Researcher: Which surface of the target, ribosome-binding factor A from Bacillota, does the minibinder cover?

Target: MSGYRINQQQARVKLVLSHLIQNEVKDPRLGFVSVTDVRLTKDLAQCKVFISVFGSNDKVEESLKALKSARGYLRKEMSKRANLRRAPELIFEHDDSLNYGSHINKLLKEVEEDVK

Starting binder: SRAKKIAEKLAKDYEKDGTKEDILKEFKKQGLSKKDLEKVTKEILKLYKKRLKKILREMKKGKKGSRKKMQQALNFLVNYFQAVEEAQ

Here is the predicted structure of the unmutated complex.
């Protein structure tokens, strides 16, 4: 599979997962999260889903638990809507290494203090 | 200013369901230099400080749809900054 096709599939998966997580996961443990990157294996056996979590640190663990609980549903719906030839296992990983994630959290903290 | 107008256009067009790729395409269409992107970024941060305050107040009042607006705004900011990083 060429790098162009896997990159195109990864972009489509990222979009579909973002929509599903935003609109279809109703778990109260889910905080404000963003899908920052998706990495598919060439055989579509695995899909790593990188998640930034906004707000307080205790929402990281709770949000990952919510996503893991919804994993079967997300796998099925994502594979269907992204028209994948195979339904990959979803592996959710917290992404705390991104500079823009820290800038967004800083902005959100400032806003939260201003509104109190 | 040009940077302010571009920031407002990006927010208007792409907050709800835009992608990093949509924003990057707009950067190329506008012919933005690195210095232009720095100016647009300052305007984005200014705009979203005001917008996040408004949304957070709506969330505290329990206004319907406000949580979805917050998630969309945060997604837009991630997409915007990823596009800035890729453009450089």
């Amino acid at each position: 599979m060429s790098g162009y096709r896997i990159n195109q599939q990864q972009a489509r998966v990222k979009l579909v997962l973002s929509h599903l997580i935003q609109n279809e996961v109703k778990d109260p443990r889910l905080g404000f999260v963003s899908v920052t990157d998706v990495r598919l294996t060439k055989d579509l056996a695995q899909c790593k889903v990188f998640i930034s979590v906004f707000g307080s640190n205790d929402k990281v663990e709770e949000s990952l638990k919510a996503l893991k609980s919804a994993r079967g549903y997300l796998r099925k719906e994502m594979s269907k809507r992204a028209n994948l030839r195979r339904a990959p296992e979803l592996i959710f990983e917290h992404d705390d290494s991104l500079n823009y994630g820290s800038h967004i959290n800083k902005l959100l903290k400032e806003v939260e203090e201003d509104v109190k | 200013s040009r940077a302010k107008k571009i920031a407002e256009k990006l927010a208007k067009d792409y907050e709800k369901d835009g992608t990093k790729e949509d924003i990057l395409k707009e950067f190329k269409k506008q012919g933005l230099s690195k210095k232009d992107l720095e100016k647009v970024t300052k305007e984005i941060l200014k705009l979203y400080k005001k917008r996040l305050k408004k949304i957070l107040r709506e969330m505290k009042k329990g206004k319907k749809g406000s949580r979805k607006k917050m998630q969309q705004a945060l997604n837009f900011l991630v997409n915007y900054f990823q596009a800035v990083e890729e453009a450089q």

Modeller: Binder helices 3 and 4 cover the target's helical stretch from Tyr100 to Val115 and a neighbouring patch around Phe32 and Phe54. No binder here has been made or tested; all structures and outcomes are computed.

Researcher: Take L52M, L56Y and K60F. In helix 3, Leu52 meets target Leu107 and Val111, Leu56 meets Val111, Glu112 and Val115, and Lys60 meets Val115.

Modeller: The candidate ties with the parent sequence in silico, so the parent stays. Met52 adds target Leu108, Tyr56 keeps leucine's partners, and Phe60 loses Val115. Gain and loss may cancel.

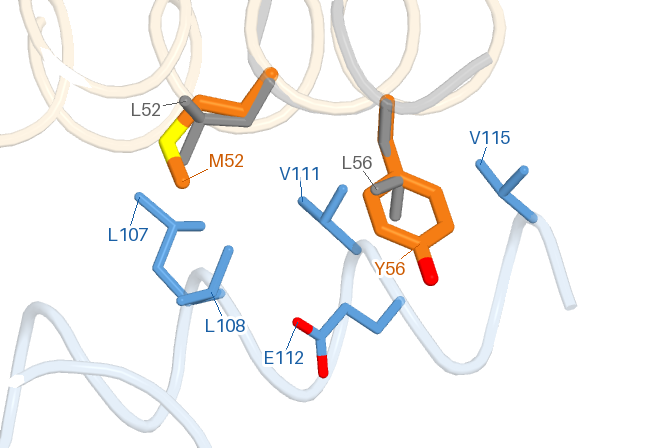
L56Y and L52M by target Leu107, Leu108, Val111, Glu112 and Val115, with old side chains gray, new ones orange and target residues blue. In every panel, a dashed line is a polar contact in that particular model; only those that persist from model to model count as bonds in the text.

Researcher: What about K53S with R67Y? Lys53 contacts target Val111 and Val115 and forms a salt bridge with Asp114. Arg67, in helix 4, lies against Phe32 and hydrogen-bonds to the Leu30 and Gly31 backbone.

Modeller: They perform about the same, and neither is kept. Tyr67 preserves arginine's contacts. Ser53 loses the bridge, but binder Lys49 picks up Asp114, perhaps compensating.

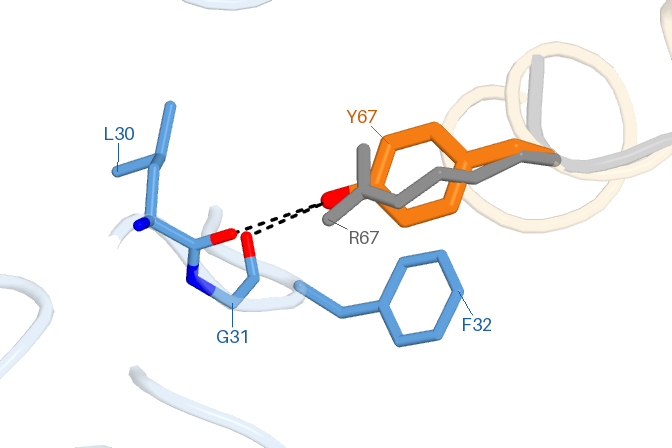
R67Y by target Leu30, Gly31 and Phe32.

Researcher: And Y48A with R57H? Tyr48 grazes target Leu107, while Arg57 rests against Val115.

Modeller: The result is level, so both are dropped. Ala48 and His57 only brush those partners, suggesting that these positions are peripheral.

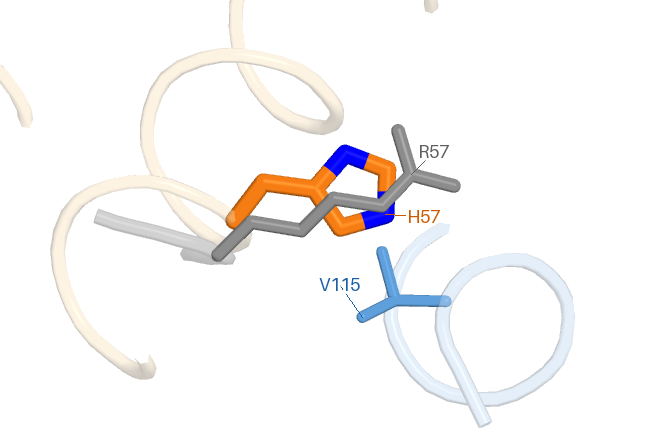
R57H by target Val115.

Researcher: Next, L56N replaces the leucine against target Val111, Glu112 and Val115, and L74M the one against Phe32 and Phe54.

Modeller: This pair underperforms in silico and is discarded. Met74 adds target Leu108, but Asn56 holds only Val111, and binder Lys53, Arg57 and Lys60 all lose Val115. A small polar residue probably suits this greasy surface poorly.

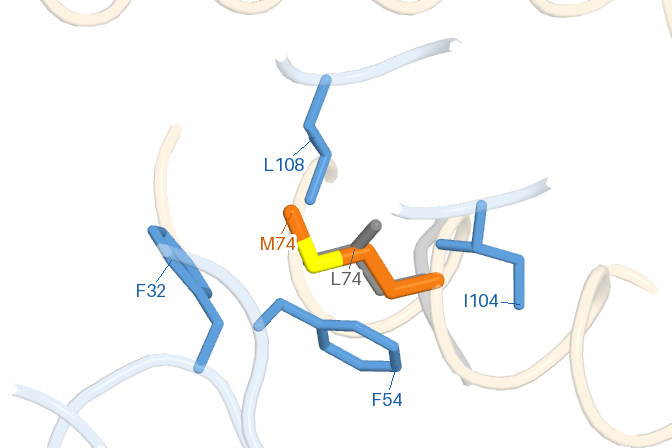
L74M by target Phe32, Phe54, Ile104 and Leu108.

Researcher: How do K49N and R67Q fare? Lys49 touches target Leu107, and Arg67 holds the Leu30 to Phe32 loop.

Modeller: In silico they underperform, leaving the parent unchanged. Gln67 keeps Phe32 but loses the backbone hydrogen bonds. Asn49 keeps Leu107 but has no charge for target Glu110 or Asp114. Either could matter.

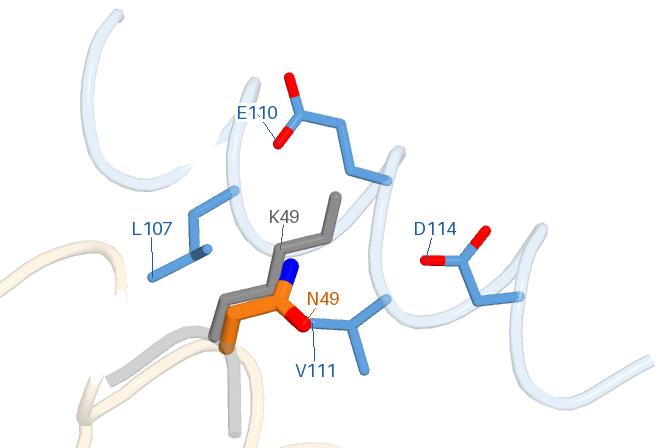
K49N by target Leu107, Glu110, Val111 and Asp114.

Researcher: Consider K53H, at the bridge to target Asp114, with M59I, where methionine meets Phe32.

Modeller: The parent outperforms this candidate in silico and stays. His53 keeps both target valines, but the bridge goes unreplaced, and the shorter Ile59 hardly reaches Phe32. Both losses plausibly contribute.

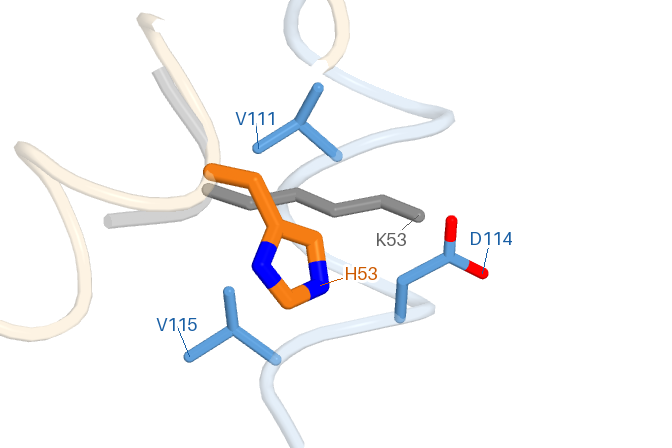
K53H by target Val111, Asp114 and Val115.

Researcher: What of E21K and L52I? Glu21, in helix 2, has no lasting target contact; Leu52 has Leu107 and Val111.

Modeller: They underperform in silico and are set aside. Lys21 makes no stable contact either. Ile52 trades target Val111 for Leu108, and binder Lys49 leaves Leu107 while bridging to Glu110. Branching near the backbone may fit badly here.

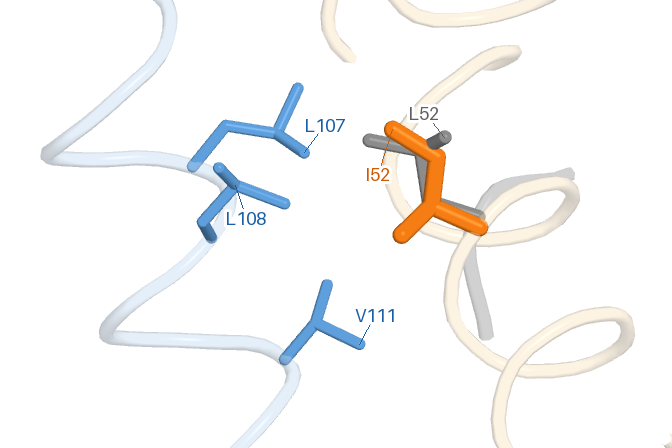
L52I by target Leu107, Leu108 and Val111.

Researcher: Suppose L56I, beside target Val111, Glu112 and Val115, accompanies R67K at the Phe32 loop.

Modeller: It is a draw, and the parent remains. Ile56 keeps both valines but not Glu112. Lys67 loses the backbone hydrogen bonds and only skims Phe32, so those bonds appear dispensable here, perhaps offset by a new bridge from binder Lys49 to Asp114.

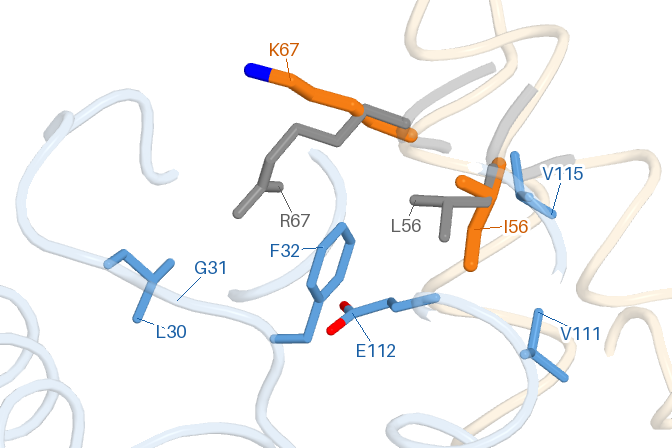
L56I and R67K by target Leu30, Gly31, Phe32, Val111, Glu112 and Val115.

Researcher: Now L52I, at the contact with target Leu107 and Val111, joins N75D. Asn75 hydrogen-bonds to target Ser34.

Modeller: This combination underperforms in silico and goes no further. Asp75 keeps the bond, while Ile52 again swaps Val111 for Leu108. The repetition casts suspicion on isoleucine, though it never appears alone.

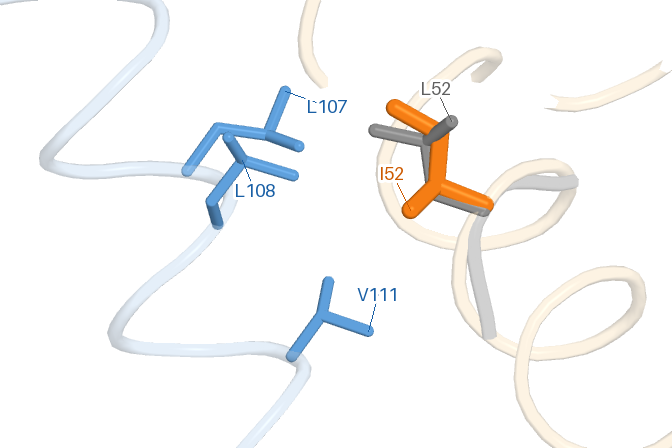
L52I by target Leu107, Leu108 and Val111.

Researcher: How about L45I, Q71D and Q82H? Leu45 brushes target Leu107. Gln71 contacts Gln22 and Phe32 and hydrogen-bonds to the Val33 backbone. Gln82 lies along Tyr100, hydrogen-bonding to it, Lys14 and the Thr36 backbone.

Modeller: The trio underperforms in silico and is dropped. Ile45 changes little, but Asp71 retains only Gln22 and His82 only its packing with Tyr100. Losing hydrogen bonds at both sites is a likely cost.

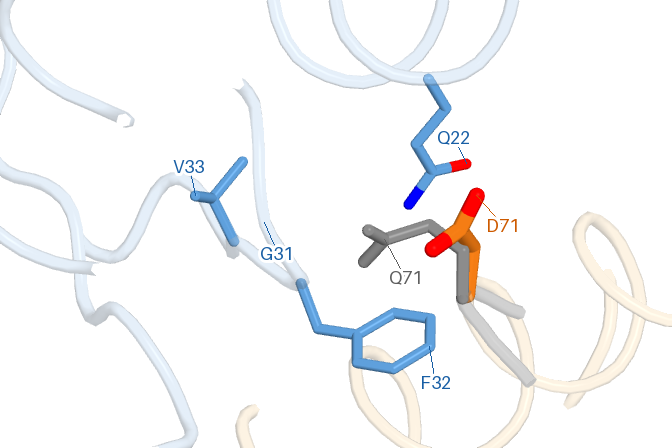
Q71D by target Gln22, Gly31, Phe32 and Val33.

Researcher: Take L56I and R57Y, both at residues touching target Val115, with R67E at the Phe32 loop.

Modeller: In silico this falls below the parent, which stays. Ile56 keeps the valines, Tyr57 loses contact, and Glu67 scarcely meets Phe32. Since Ile56 is tolerated alongside Lys67, suspicion falls on Tyr57 or on glutamate, which cannot donate hydrogen bonds to backbone carbonyls.

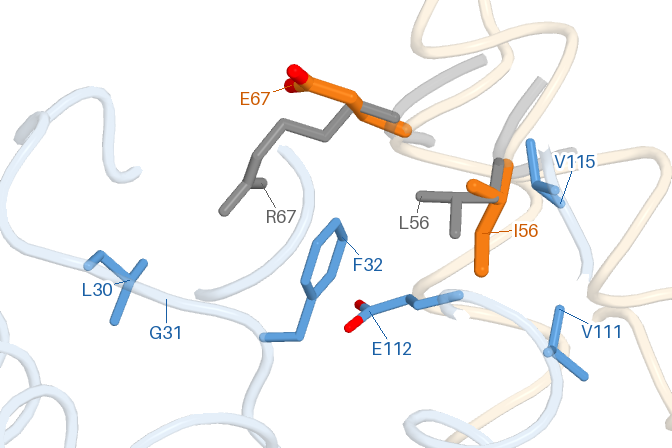
L56I and R67E by target Leu30, Gly31, Phe32, Val111, Glu112 and Val115.

Researcher: And K68F, Q72R and F81K? Lys68 grazes target Gln22 and Asn23, Gln72 grazes Gln22, and Phe81 sits against Tyr100 and Ile104.

Modeller: Together they underperform in silico, so none is kept. Phe68 and Arg72 remain marginal. Lys81 hydrogen-bonds to target His103 but gives up the ring's hydrophobic packing, probably a poor exchange.

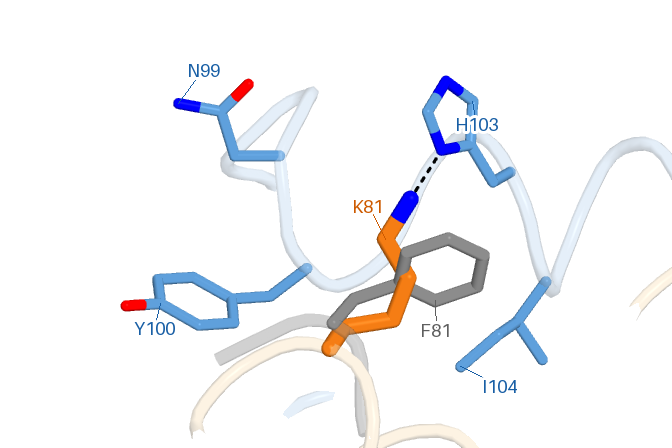
F81K by target Asn99, Tyr100, His103 and Ile104.

Researcher: What if L56Y, by target Val111, Glu112 and Val115, pairs with L74I, by Phe32 and Phe54?

Modeller: The candidate matches the parent without replacing it. Both residues keep their partners; Tyr56 adds a hydrogen bond to Glu112 and Ile74 reaches Leu108, while binder Lys60 loses Val115. Both sites seem to accept some other bulky side chains.

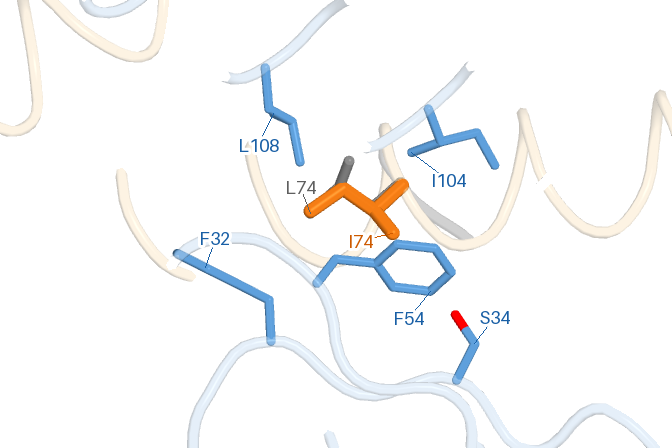
L74I by target Phe32, Ser34, Phe54, Ile104 and Leu108.

Researcher: Consider L45R, L77F and E85Q. Leu45 skims target Leu107, Leu77 meets Ile104, and Glu85 skims Tyr100.

Modeller: These underperform in silico and are left behind. Arg45 and Gln85 touch only lightly. Phe77 adds target Leu107, but binder Phe81 loses Ile104, so the larger ring may crowd its neighbour.

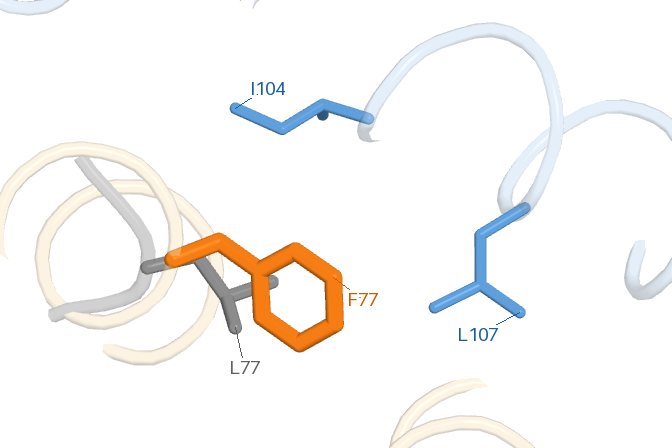
L77F by target Ile104 and Leu107.

Researcher: What happens with Q72H and L74M? Gln72 is just within reach of target Gln22, and Leu74 spans Phe32 and Phe54.

Modeller: The parent outperforms them in silico and is retained. His72 hydrogen-bonds to Gln22, but Met74 trades Phe32 for Ile104, and binder Gln82 loses Lys14. Methionine keeps Phe32 when paired with L56N, so it may simply be less firmly seated.

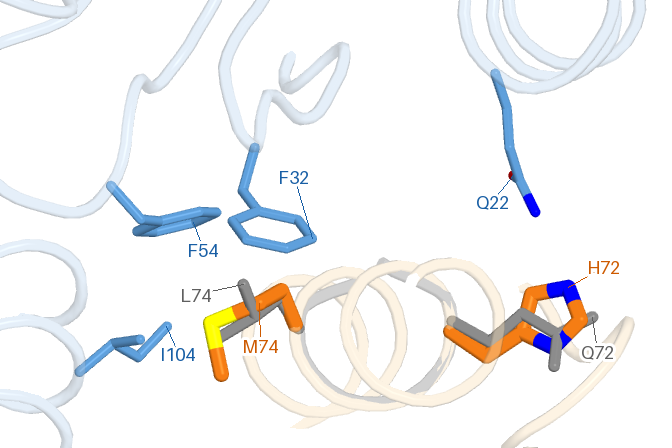
L74M and Q72H by target Gln22, Phe32, Phe54 and Ile104.

Researcher: And D13E with L52M? Asp13, in helix 1, has no persistent target contact; Leu52 meets Leu107 and Val111.

Modeller: This candidate outperforms the parent in silico and becomes the new parent sequence. Glu13 stays off the interface. Flexible Met52 adds target Leu108 without surrendering Val111, and binder Lys49 bridges to Glu110 and Asp114. That fuller coverage may help, but L52M also appears in a tie, and neither mutation is isolated.

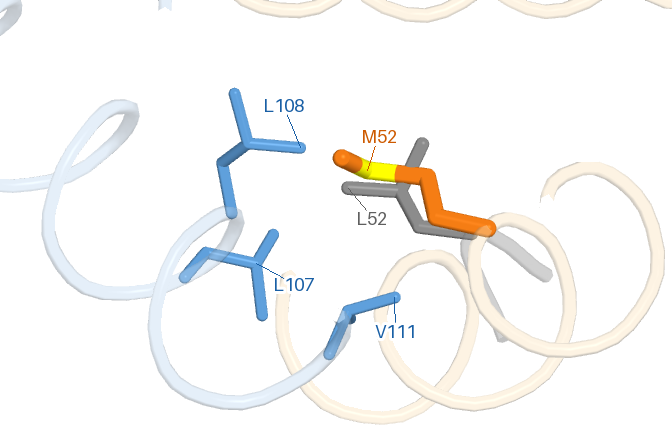
L52M by target Leu107, Leu108 and Val111.

Researcher: On that parent, what about L32A, Q82N and E85Y? The binder's loop residue Leu32 has no regular target contact. Gln82 bonds to target Lys14, Thr36 and Tyr100, and Glu85 brushes Asn99 and Tyr100.

Modeller: In silico the candidate outperforms its parent, and all three mutations are kept. Tyr85 lies against Asn99 and Tyr100 and hydrogen-bonds to the Asn99 backbone. Ala32 stays clear, Asn82 keeps only its packing with Tyr100, and binder Asn75 and Val78 lose Ser34. The new aromatic contact may outweigh those losses, though the mutations' shares cannot be separated.

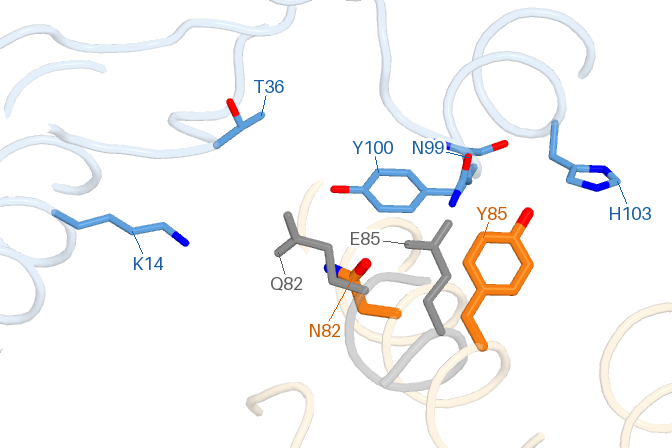
Q82N and E85Y by target Lys14, Thr36, Asn99, Tyr100 and His103.

Researcher: Which design is best overall?

Modeller: That last one, carrying D13E, L32A, L52M, Q82N and E85Y. It outperforms the start in silico, with a confidently predicted interface.

Final binder: SRAKKIAEKLAKEYEKDGTKEDILKEFKKQGASKKDLEKVTKEILKLYKKRMKKILREMKKGKKGSRKKMQQALNFLVNYFNAVYEAQ

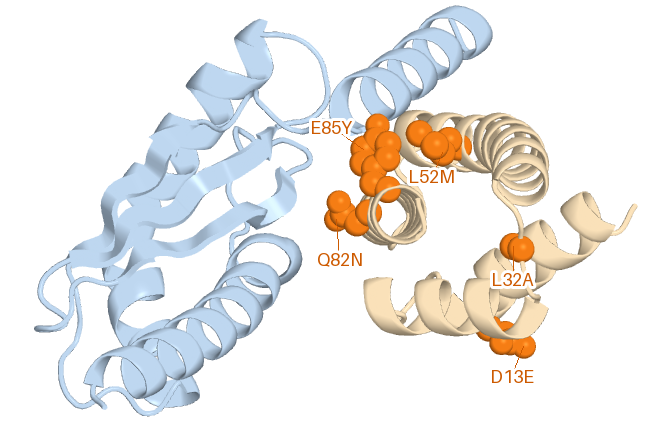
The whole final complex, with the target pale blue, the binder pale orange and side chains that differ from the start as orange spheres.

Researcher: So what does this target want?

Modeller: The predictions favor hydrophobic cover with polar edges, although every inference rests on combined mutations. Along target Leu107 to Val115, they favor binder Met52, a bulky, largely nonpolar residue at 56, and lysines at 49 and 53 facing Glu110 and Asp114. Around target Phe32, they favor Met59, Met70, leucine or isoleucine at 74, and Gln71 for the Val33 backbone; position 67 accepts arginine, tyrosine or lysine. Around target Tyr100 and Ile104, they favor Leu77, Val78, Phe81 and Tyr85.

They argue against isoleucine at 52, asparagine at 56, glutamine or glutamate at 67, aspartate at 71, methionine at 74, phenylalanine at 77 and lysine at 81, particularly where established hydrophobic packing is given up.